Biochemist: The target is the ASCH domain-containing protein from Mesorhizobium, and the binder is a 92-residue minibinder.
Target sequence: MKGSPRNMTTPSSADSPPAISIQQPWAELILQGKKSIEVRSWNPTYRGPVWLHTGLKVNEELDEQFGLSGLYRGGFVGRFELANIIRFDVDRWSMWRSRHLVEGPMIGELYGWMIREPIRMRPIPSKGKLGLFHPEPEVQHLLDSSVD
Starting binder sequence: SRRRRRLVRRLMRLLREARRLEGPDQDEVFEEMYDLLEEFDSFYADIIFMLLDDLHHLLVHGDGDDEEEVERIWEMIEQYLEALEEEEEEAQ

Predicted structure:
């Protein structure tokens, strides 16, 4: 049985990269490099690799708007580097619109999660969770072997 | 449209209801709000969806140090819903 207390310094799956669930078509646009800033309302301290998960929700109008079809849903589809998080102001919102892809004005306090080096992977079916989450150990093993 | 304006008012009521709830009952209200937001072709609705996801995360996984951020996000959702309502009133 791995997980024996005999080696208390052995890294656990909790030391592995976290994941985030992002709806389609935004996840695909990230993988294509067309969306390099994810807009969120909070600024975690984590920086580094993040597994990219996409949920089951379908928005055919948005898919069609970007000329997309047949997108995978309900699992992990890739990985990216969360390089930094910046706080938007009105000037940054307008200046980086081509990177965050959100039309319309900024209202309130929003943060841009700067995405670099997206890597597409063979999809692995899995349930998502809210925010930055750690995949279950068995899923984490599958993820590690998919990008090796 | 008149239908989508009614849906915005329903979203506003659901937001107030969700704010008074916790756990699975709150989750159910959020799920209804997500479904209703799909009825809109609007960046305001897209932002509200994202704000609800962020808020839901903090409510479920937060450690209590997030109370100011949680309150801020509740207020932002309300502001975006008001913007969505104004957008629907000006349509046509």
């Amino acid at each position: 049985m791995k997980g024996s207390p005999r080696n208390m310094t052995t890294p656990s799956s909790a030391d592995s990269p976290p994941a985030i669930s992002i709806q389609q078509p935004w996840a695909e646009l990230i993988l294509q490099g067309k969306k390099s800033i994810e807009v969120r309302s909070w600024n975690p301290t984590y920086r580094g690799p993040v597994w990219l998960h996409t949920g089951l929700k379908v928005n055919e109008e948005l898919d069609e708007q970007f000329g997309l079809s047949g997108l995978y849903r309900g699992g992990f589809v890739g990985r990216f580097e969360l390089a930094n998080i910046i706080r938007f102001d009105v000037d940054r919102w307008s200046m980086w619109r081509s990177r965050h892809l959100v039309e319309g004005p900024m209202i309130g306090e929003l943060y841009g999660w700067m995405i670099r080096e997206p890597i597409r992977m063979r999809p692995i079916p899995s349930k998502g969770k809210l925010g930055l989450f750690h995949p279950e150990p068995e899923v984490q093993h599958l993820l590690d072997s998919s990008v090796d | 449209s008149r239908r989508r304006r009614r849906l915005v008012r329903r979203l506003m009521r659901l937001l107030r209801e969700a704010r008074r709830l916790e756990g699975p009952d709150q989750d159910e209200v959020f799920e209804e709000m997500y479904d209703l937001l799909e009825e809109f072709d609007s960046f305001y609705a897209d932002i509200i969806f994202m704000l609800l996801d962020d808020l839901h995360h903090l409510l479920v996984h937060g450690d209590g140090d997030d109370e100011e951020e949680v309150e801020r996000i509740w207020e932002m959702i309300e502001q975006y819903l008001e913007a969505l309502e104004e957008e629907e009133e000006e349509a046509q």
Both the structures and the effects on binding are computed estimates, and no experiment has tested them. The starting design is the first baseline. What does D54Q do, on helix 3 of the binder?

Structural biologist: Predicted binding is reduced, so the baseline stays. In the baseline, the binder's Asp54 forms a salt bridge with the target's Arg40, hydrogen-bonds to Ser41 (side chain and backbone) and Trp42, and packs against all three. The mutant's complex can't be placed with confidence, so Gln54 has no contacts to read. A likely reason is charge: glutamine is polar but neutral, and can't form a salt bridge with Arg40.

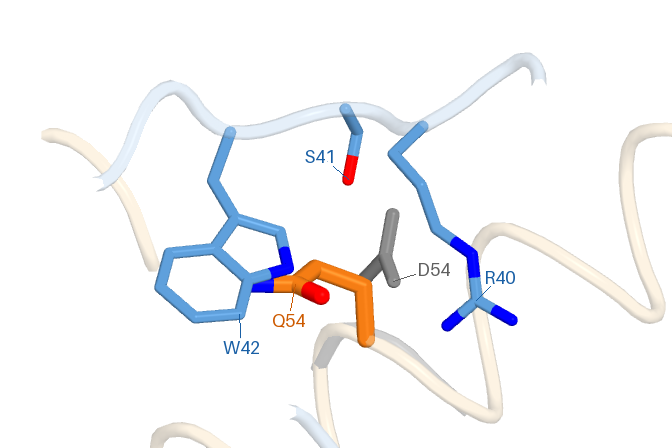
Close-up of D54Q laid onto the baseline's pose, with the old side chain gray, the new one orange, and the target's Arg40, Ser41 and Trp42 blue. Throughout, dashed lines are the polar contacts of just the one model drawn; the text counts only contacts that most of the models share.

Biochemist: Take the double mutant Y34L/F43Y, with one substitution on helix 2 and the other on helix 3.

Structural biologist: Predicted binding is greatly improved, and this mutant becomes the baseline. Tyr34 has no lasting contact with the target, whereas Leu34 rests against the target's Leu130. Phe43 already packs against Glu103, Gly104 and Pro105 of the target. Tyr43 keeps those contacts, adds Trp93 and Val102, and hydrogen-bonds to the backbone of Pro105. Tyrosine probably suits this spot because it keeps the aromatic ring and adds a polar hydroxyl. The two changes arrive together, though, so neither can claim the gain.

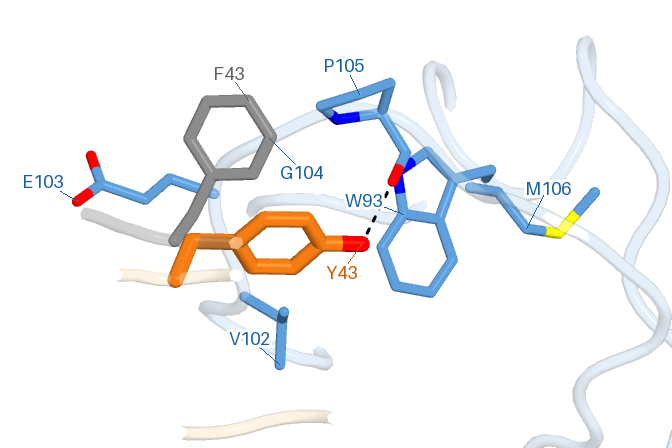
Close-up of F43Y, with the target's Trp93, Val102, Glu103, Gly104, Pro105 and Met106.

Biochemist: On the new baseline, what about D53K, next door to Asp54 on helix 3?

Structural biologist: Predicted binding is greatly reduced, and the baseline is kept. Asp53 of the binder makes a salt bridge with the target's Arg40, packs against Leu130 and hydrogen-bonds to the backbone of Gly131. With lysine there, the model finds no pose it trusts. The probable problem is charge reversal, which sets a positive side chain near the positive Arg40.

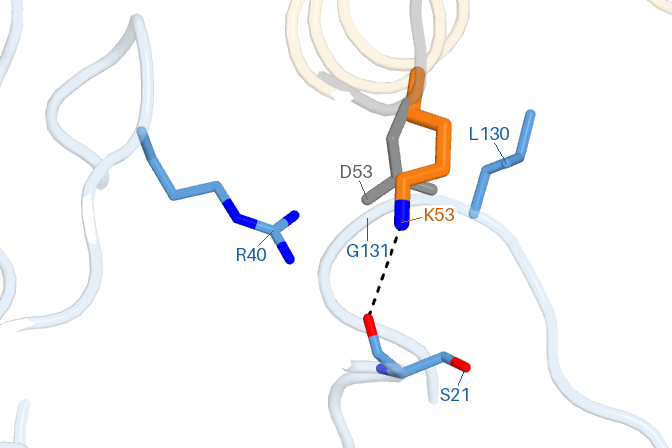
Close-up of D53K, with the target's Ser21, Arg40, Leu130 and Gly131.

Biochemist: Y80E is on helix 4. How does it fare?

Structural biologist: Predicted binding is greatly reduced, so the substitution is dropped. The binder's Tyr80 packs on the target's Ile107 and hydrogen-bonds to that residue's backbone. The glutamate mutant has no reliable pose. Glutamate swaps an aromatic ring for a charged chain, which is probably a poor partner for a greasy isoleucine.

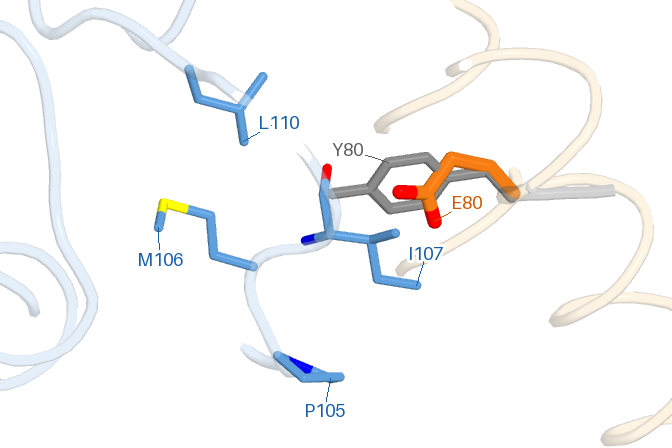
Close-up of Y80E laid onto the baseline's pose, with the target's Pro105, Met106, Ile107 and Leu110.

Biochemist: And the pair E71D/R72N, also on helix 4?

Structural biologist: Predicted binding is reduced, and the baseline stands. Residue 71 has no steady contact with the target either before or after. Arg72 hydrogen-bonds to the backbone of the target's Ser41 and Glu109 and packs on Glu109, while Asn72 only grazes Glu109. Elsewhere, the binder's Asp41 gains a hydrogen bond to the target's Asn59. The shorter, neutral asparagine may simply reach less, but this pair alone can't separate the two substitutions.

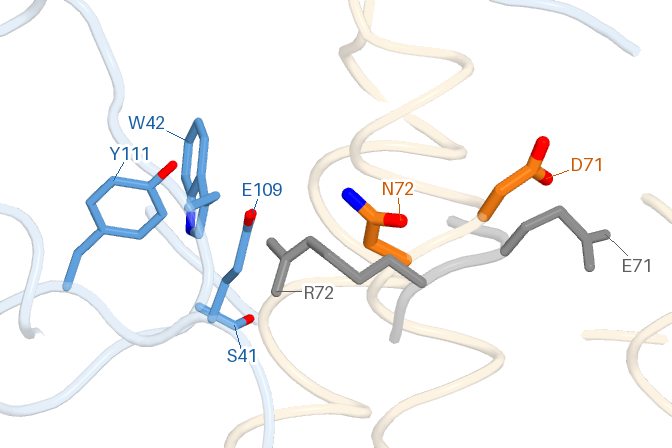
Close-up of E71D/R72N, with the target's Ser41, Trp42, Glu109 and Tyr111.

Biochemist: Back to position 80, now with the opposite charge: Y80R.

Structural biologist: Predicted binding is greatly reduced, and the baseline doesn't change. The packing and backbone hydrogen bond that Tyr80 makes at the target's Ile107 have no dependable replacement, since the arginine mutant can't be confidently docked. Glutamate and arginine both fail here, which suggests that the trouble is losing the tyrosine rather than the sign of the new charge.

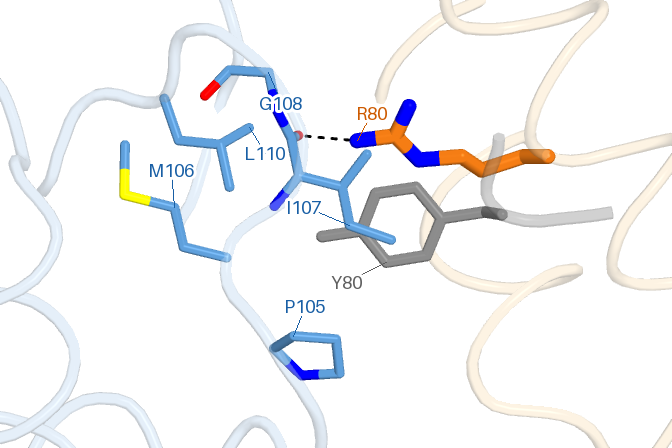
Close-up of Y80R, with the target's Pro105, Met106, Ile107, Gly108 and Leu110.

Biochemist: Consider E38I on helix 2.

Structural biologist: Predicted binding is greatly reduced, and the baseline is retained. Glu38 of the binder packs against the target's Lys57, and so does Ile38. What disappears locally is a negative charge beside a positive lysine, which may be part of the cost. The binder's Tyr43 also loses its hydrogen bond to the backbone of Pro105. These contacts don't fully account for so large a drop.

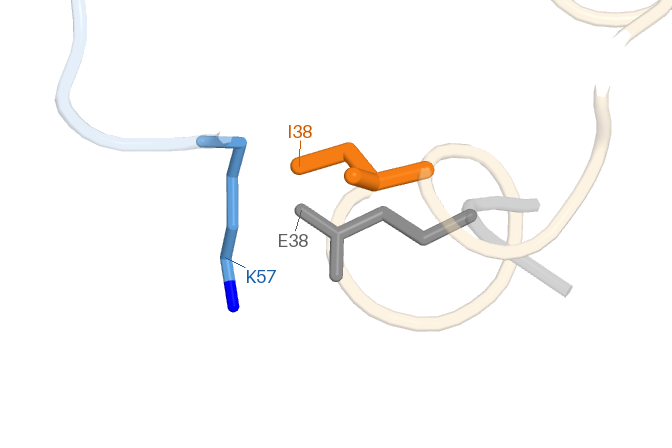
Close-up of E38I, with the target's Lys57.

Biochemist: What happens with E69R/Y80H, both on helix 4?

Structural biologist: Predicted binding is reduced, so the pair isn't carried forward. Glu69 makes only slight contact with the target's Ser41, Trp42 and Asn43. Arg69 does much more: it packs on Trp42 and Tyr111, hydrogen-bonds to Tyr111 and forms a salt bridge with Glu109. His80 still packs on Ile107 but lacks tyrosine's hydrogen bond to the backbone. The binder's Tyr43 loses its contact with Val102 and its hydrogen bond to Pro105, and Arg72 loses its hydrogen bond to Ser41. The new contacts apparently don't repay those losses, though the share due to each substitution is unknown.

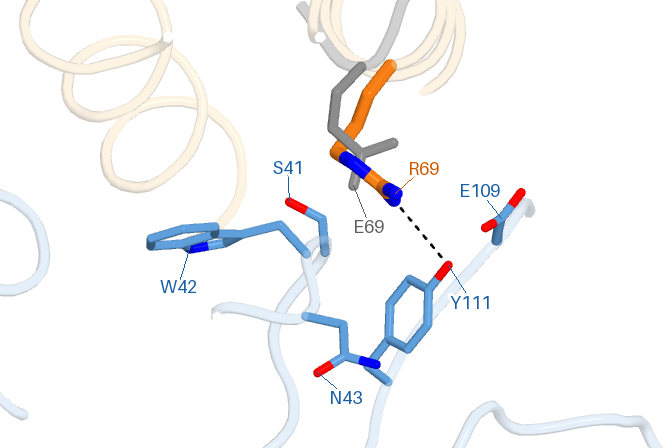
Close-up of E69R, with the target's Ser41, Trp42, Asn43, Glu109 and Tyr111.

Biochemist: R72A cuts the helix 4 arginine back to a methyl group. What is the result?

Structural biologist: Predicted binding is greatly reduced, and the baseline stays put. Arg72's hydrogen bonds to the backbone of the target's Ser41 and Glu109 vanish, as does its packing on Glu109. Ala72 has no steady contact at all, and the binder's Met76 loses its hold on Leu110. Alanine is probably too small and too nonpolar to do arginine's work.

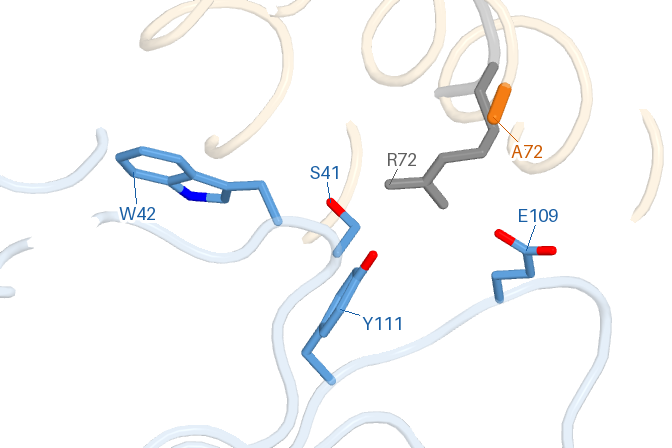
Close-up of R72A, with the target's Ser41, Trp42, Glu109 and Tyr111.

Biochemist: Position 69 again, this time by itself: E69N.

Structural biologist: Predicted binding is improved, and E69N joins the baseline. The contacts don't explain why. Glu69 only brushes the target's Ser41, Trp42 and Asn43, and Asn69 has no steady contact. The binder's Leu34 even loses its packing on Leu130.

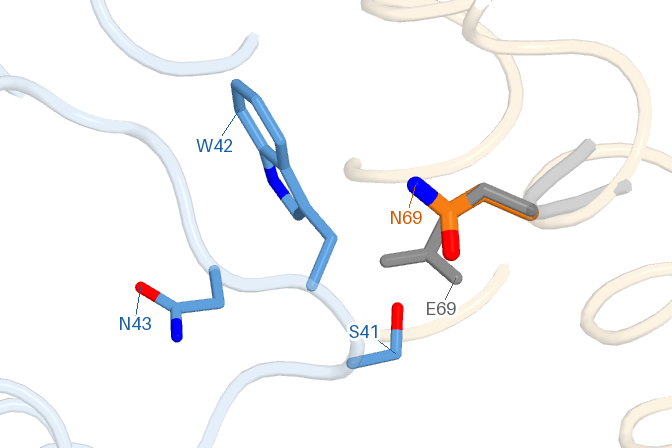
Close-up of E69N, with the target's Ser41, Trp42 and Asn43.

Biochemist: With Asn69 in place, what does R72N do without a partner?

Structural biologist: Predicted binding is reduced, and the baseline is unchanged. In this baseline, Arg72 also forms a salt bridge with the target's Glu109, besides its packing there and its hydrogen bonds to the backbone of Ser41 and Glu109. Asn72 scarcely meets Glu109. The binder's Asn69 gains a hydrogen bond to the backbone of Ser41, but Met76 loses Leu110. Here the effect belongs to R72N alone, and the lost positive charge opposite Glu109 is a reasonable explanation.

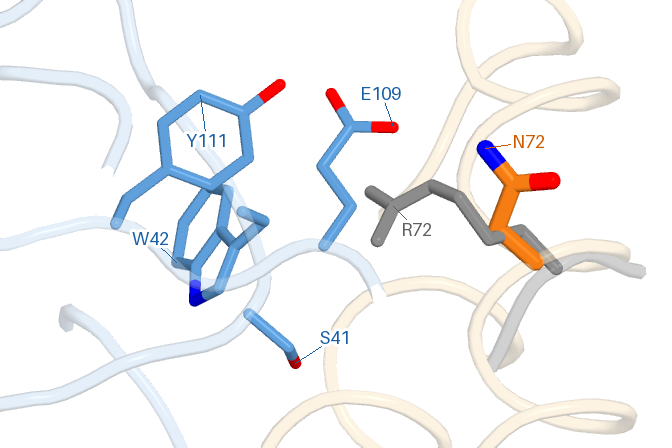
Close-up of R72N on the Asn69 baseline, with the target's Ser41, Trp42, Glu109 and Tyr111.

Biochemist: D54S returns to the helix 3 aspartate.

Structural biologist: Predicted binding is greatly reduced, so Asp54 remains. It supplies a salt bridge to the target's Arg40, hydrogen bonds to the side chain and backbone of Ser41, and packing on Arg40, Ser41 and Trp42. The serine mutant gives no trustworthy pose. Like glutamine, serine is polar but uncharged, so both results fit a need for negative charge facing Arg40.

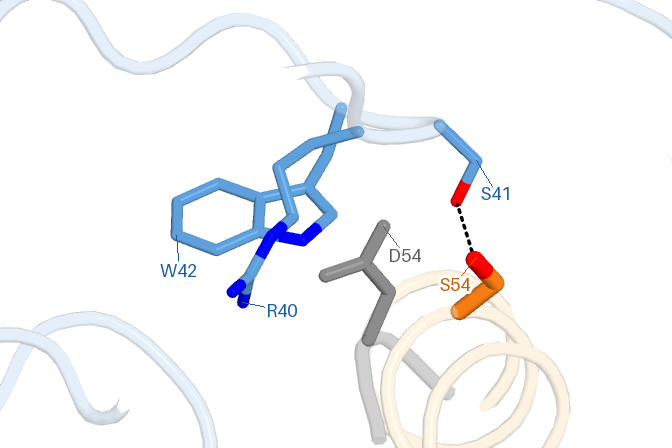
Close-up of D54S, with the target's Arg40, Ser41 and Trp42.

Biochemist: Y80F removes only the hydroxyl from Tyr80. What follows?

Structural biologist: Predicted binding is reduced, and the baseline keeps its tyrosine. Phe80 still packs on the target's Ile107, but the hydrogen bond to that residue's backbone is gone. Leu34 of the binder regains Leu130, while Tyr44 loses Pro105 and Met76 loses Glu109. The ring alone seems not to be enough, and the polar hydroxyl probably contributes too.

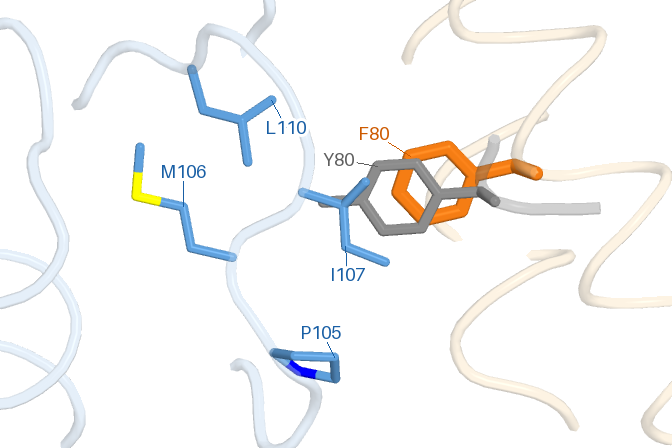
Close-up of Y80F, with the target's Pro105, Met106, Ile107 and Leu110.

Biochemist: Now I47M, in the middle of helix 3.

Structural biologist: Predicted binding is improved, and this mutant is the new baseline. Ile47 has only a marginal contact with the target's Val102, whereas Met47 packs on Leu110. The binder's Leu34 also recovers its contact with Leu130, though Asp54 no longer packs on Ser41. Methionine's longer nonpolar chain is a plausible match for the leucine.

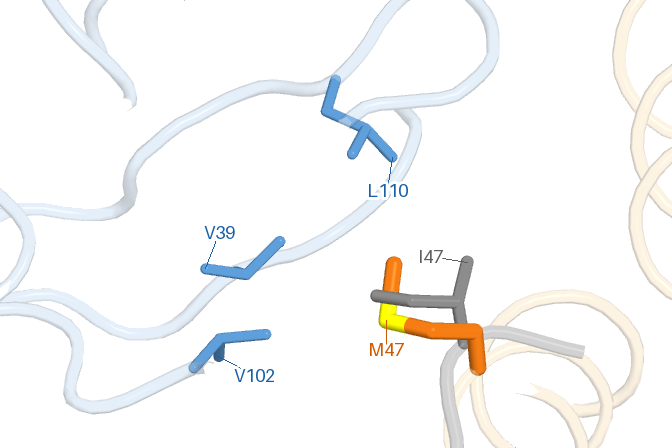
Close-up of I47M, with the target's Val39, Val102 and Leu110.

Biochemist: What about H57Y/V60Q, toward the end of helix 3?

Structural biologist: Predicted binding is reduced, so the baseline holds. His57 packs against the target's Trp42, Gly131 and Leu132 and hydrogen-bonds to the backbone of Leu132. Tyr57 keeps the packing and adds Leu130, but loses the hydrogen bond. Residue 60 has no steady contact in either version. The missing hydrogen bond may matter, although the pair leaves the blame unassigned.

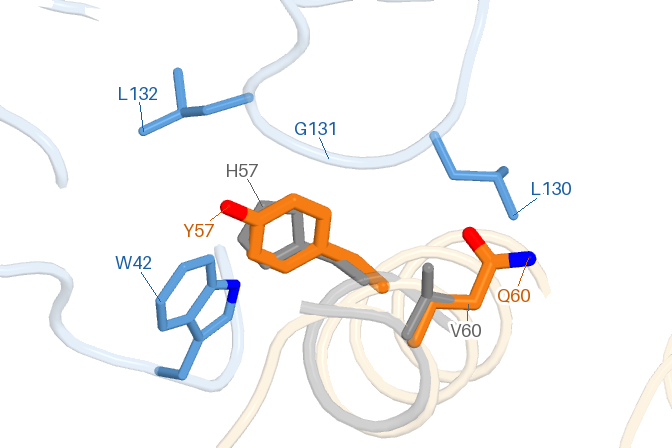
Close-up of H57Y/V60Q, with the target's Trp42, Leu130, Gly131 and Leu132.

Biochemist: H57Y also comes with a different partner, as H57Y/R72N.

Structural biologist: Predicted binding is greatly reduced, and neither substitution is kept. Tyr57 packs on the target's Trp42, Leu130 and Gly131 but again lacks histidine's hydrogen bond to Leu132. Asn72 keeps a hydrogen bond to Glu109, yet arginine's salt bridge and its hydrogen bonds to the backbone of Ser41 and Glu109 are lost. Asn69 gains a hydrogen bond to the backbone of Ser41, while Leu34 loses Leu130 and Met76 loses Leu110. Losing arginine's charge is a likely contributor, but the portion due to H57Y stays open.

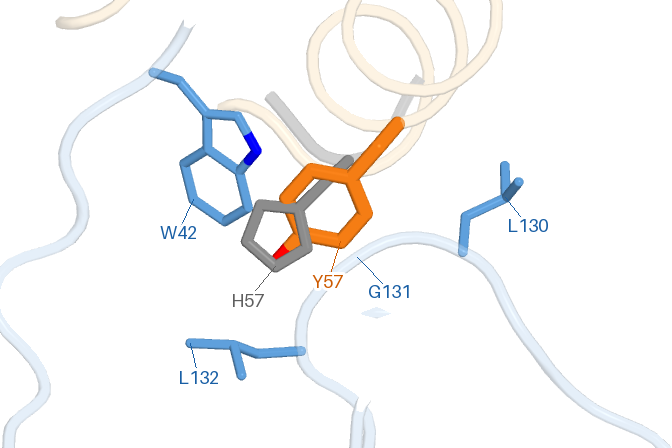
Close-up of H57Y from the H57Y/R72N mutant, with the target's Trp42, Leu130, Gly131 and Leu132.

Biochemist: F40L/L58F pairs a loop position with one on helix 3. Where does it land?

Structural biologist: Predicted binding is reduced, and the baseline survives intact. Phe40 hardly meets the target's Lys57, and Leu40 has no steady contact. Residue 58 packs on Trp42 as either leucine or phenylalanine. The visible losses are elsewhere in the binder: Asp41's hydrogen bond to Asn59, Asp46's salt bridge with Lys57, and His57's hydrogen bond to the backbone of Leu132. Those losses fit the result, but don't show which substitution causes it.

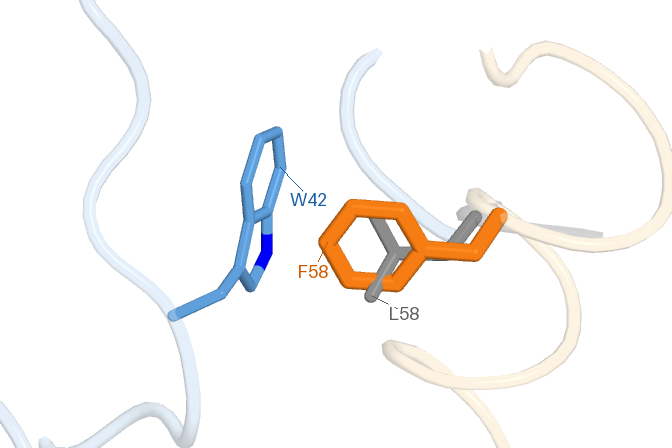
Close-up of L58F, with the target's Trp42.

Biochemist: Y44W enlarges an aromatic residue on helix 3.

Structural biologist: Predicted binding is essentially unchanged, so the baseline keeps Tyr44. Tyrosine packs on the target's Pro105, and Trp44 does the same while also reaching Ile107. The extra contact brings no clear benefit, and either aromatic ring appears acceptable.

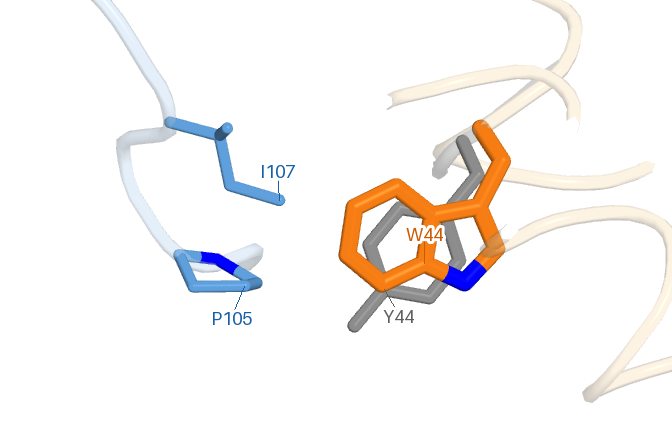
Close-up of Y44W, with the target's Pro105 and Ile107.

Biochemist: Finally, how does R72N behave on the baseline that carries Met47?

Structural biologist: Predicted binding is reduced, and Arg72 stays. Asn72 retains a hydrogen bond to the target's Glu109, but not arginine's salt bridge, its packing there, or its hydrogen bonds to the backbone of Ser41 and Glu109. Asp54 regains packing on Ser41, and Asn69 gains a hydrogen bond to that residue's backbone, while Met76 loses Leu110. As before, a neutral, shorter side chain seems a weak substitute opposite Glu109.

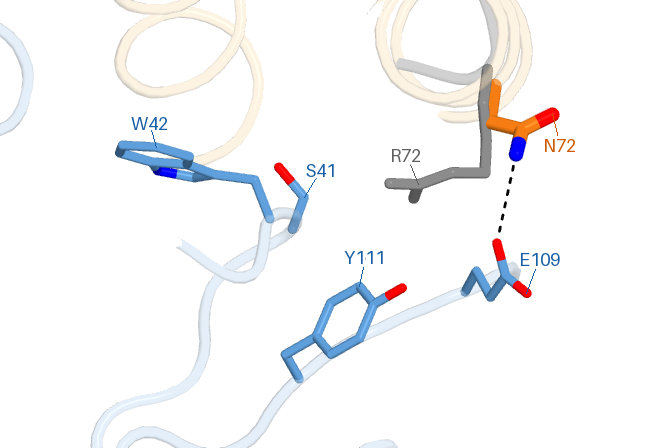
Close-up of R72N on the Met47 baseline, with the target's Ser41, Trp42, Glu109 and Tyr111.

Biochemist: Which design is the overall best, then?

Structural biologist: It is the last baseline, the starting design plus Y34L, F43Y, E69N and I47M. Its predicted binding is greatly improved over the start.
Final binder sequence: SRRRRRLVRRLMRLLREARRLEGPDQDEVFEEMLDLLEEFDSYYADMIFMLLDDLHHLLVHGDGDDEENVERIWEMIEQYLEALEEEEEEAQ

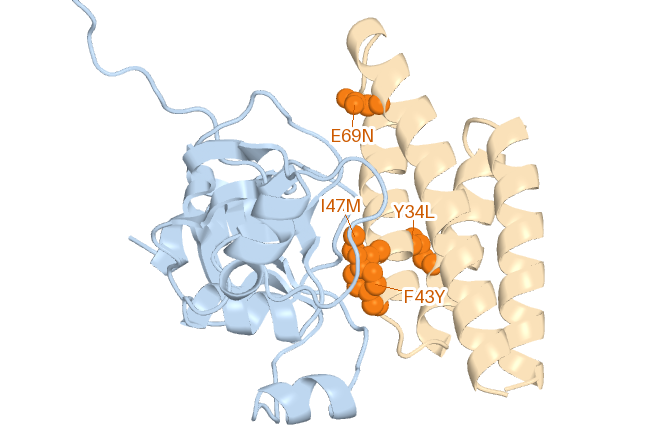
The whole final complex, with the target pale blue, the binder pale orange, and the side chains that differ from the start shown as orange spheres.

Biochemist: What does this target want from a binder?

Structural biologist: The predictions favor matching its charges first. Asp54 faces the target's Arg40 and Ser41, and neither neutral replacement holds up. Asp53 shares Arg40, and lysine there should be avoided. Arg72 answers Glu109 and the backbone of Ser41, where alanine and asparagine both fall short. Glu38, beside Lys57, is also worth keeping over isoleucine, though the reason is less clear.

Position 80 favors tyrosine, which offers a ring for Ile107 and a hydroxyl for hydrogen bonding. Phenylalanine loses ground, and glutamate and arginine lose far more. Histidine is tested only alongside E69R, so its own effect is uncertain. Near Pro105, position 44 accepts tyrosine or tryptophan, and Tyr43 looks promising, although its gain is shared with Leu34, which can touch Leu130. Position 47 favors methionine against Leu110.

Some advice is more tentative. His57 seems better left alone, but H57Y is never tested by itself. Asn69 is favored over glutamate without an explanation in the contacts. The broader caution is that added contacts don't guarantee a gain: Arg69 and Trp44 both make more of them, and neither mutant is predicted to bind better.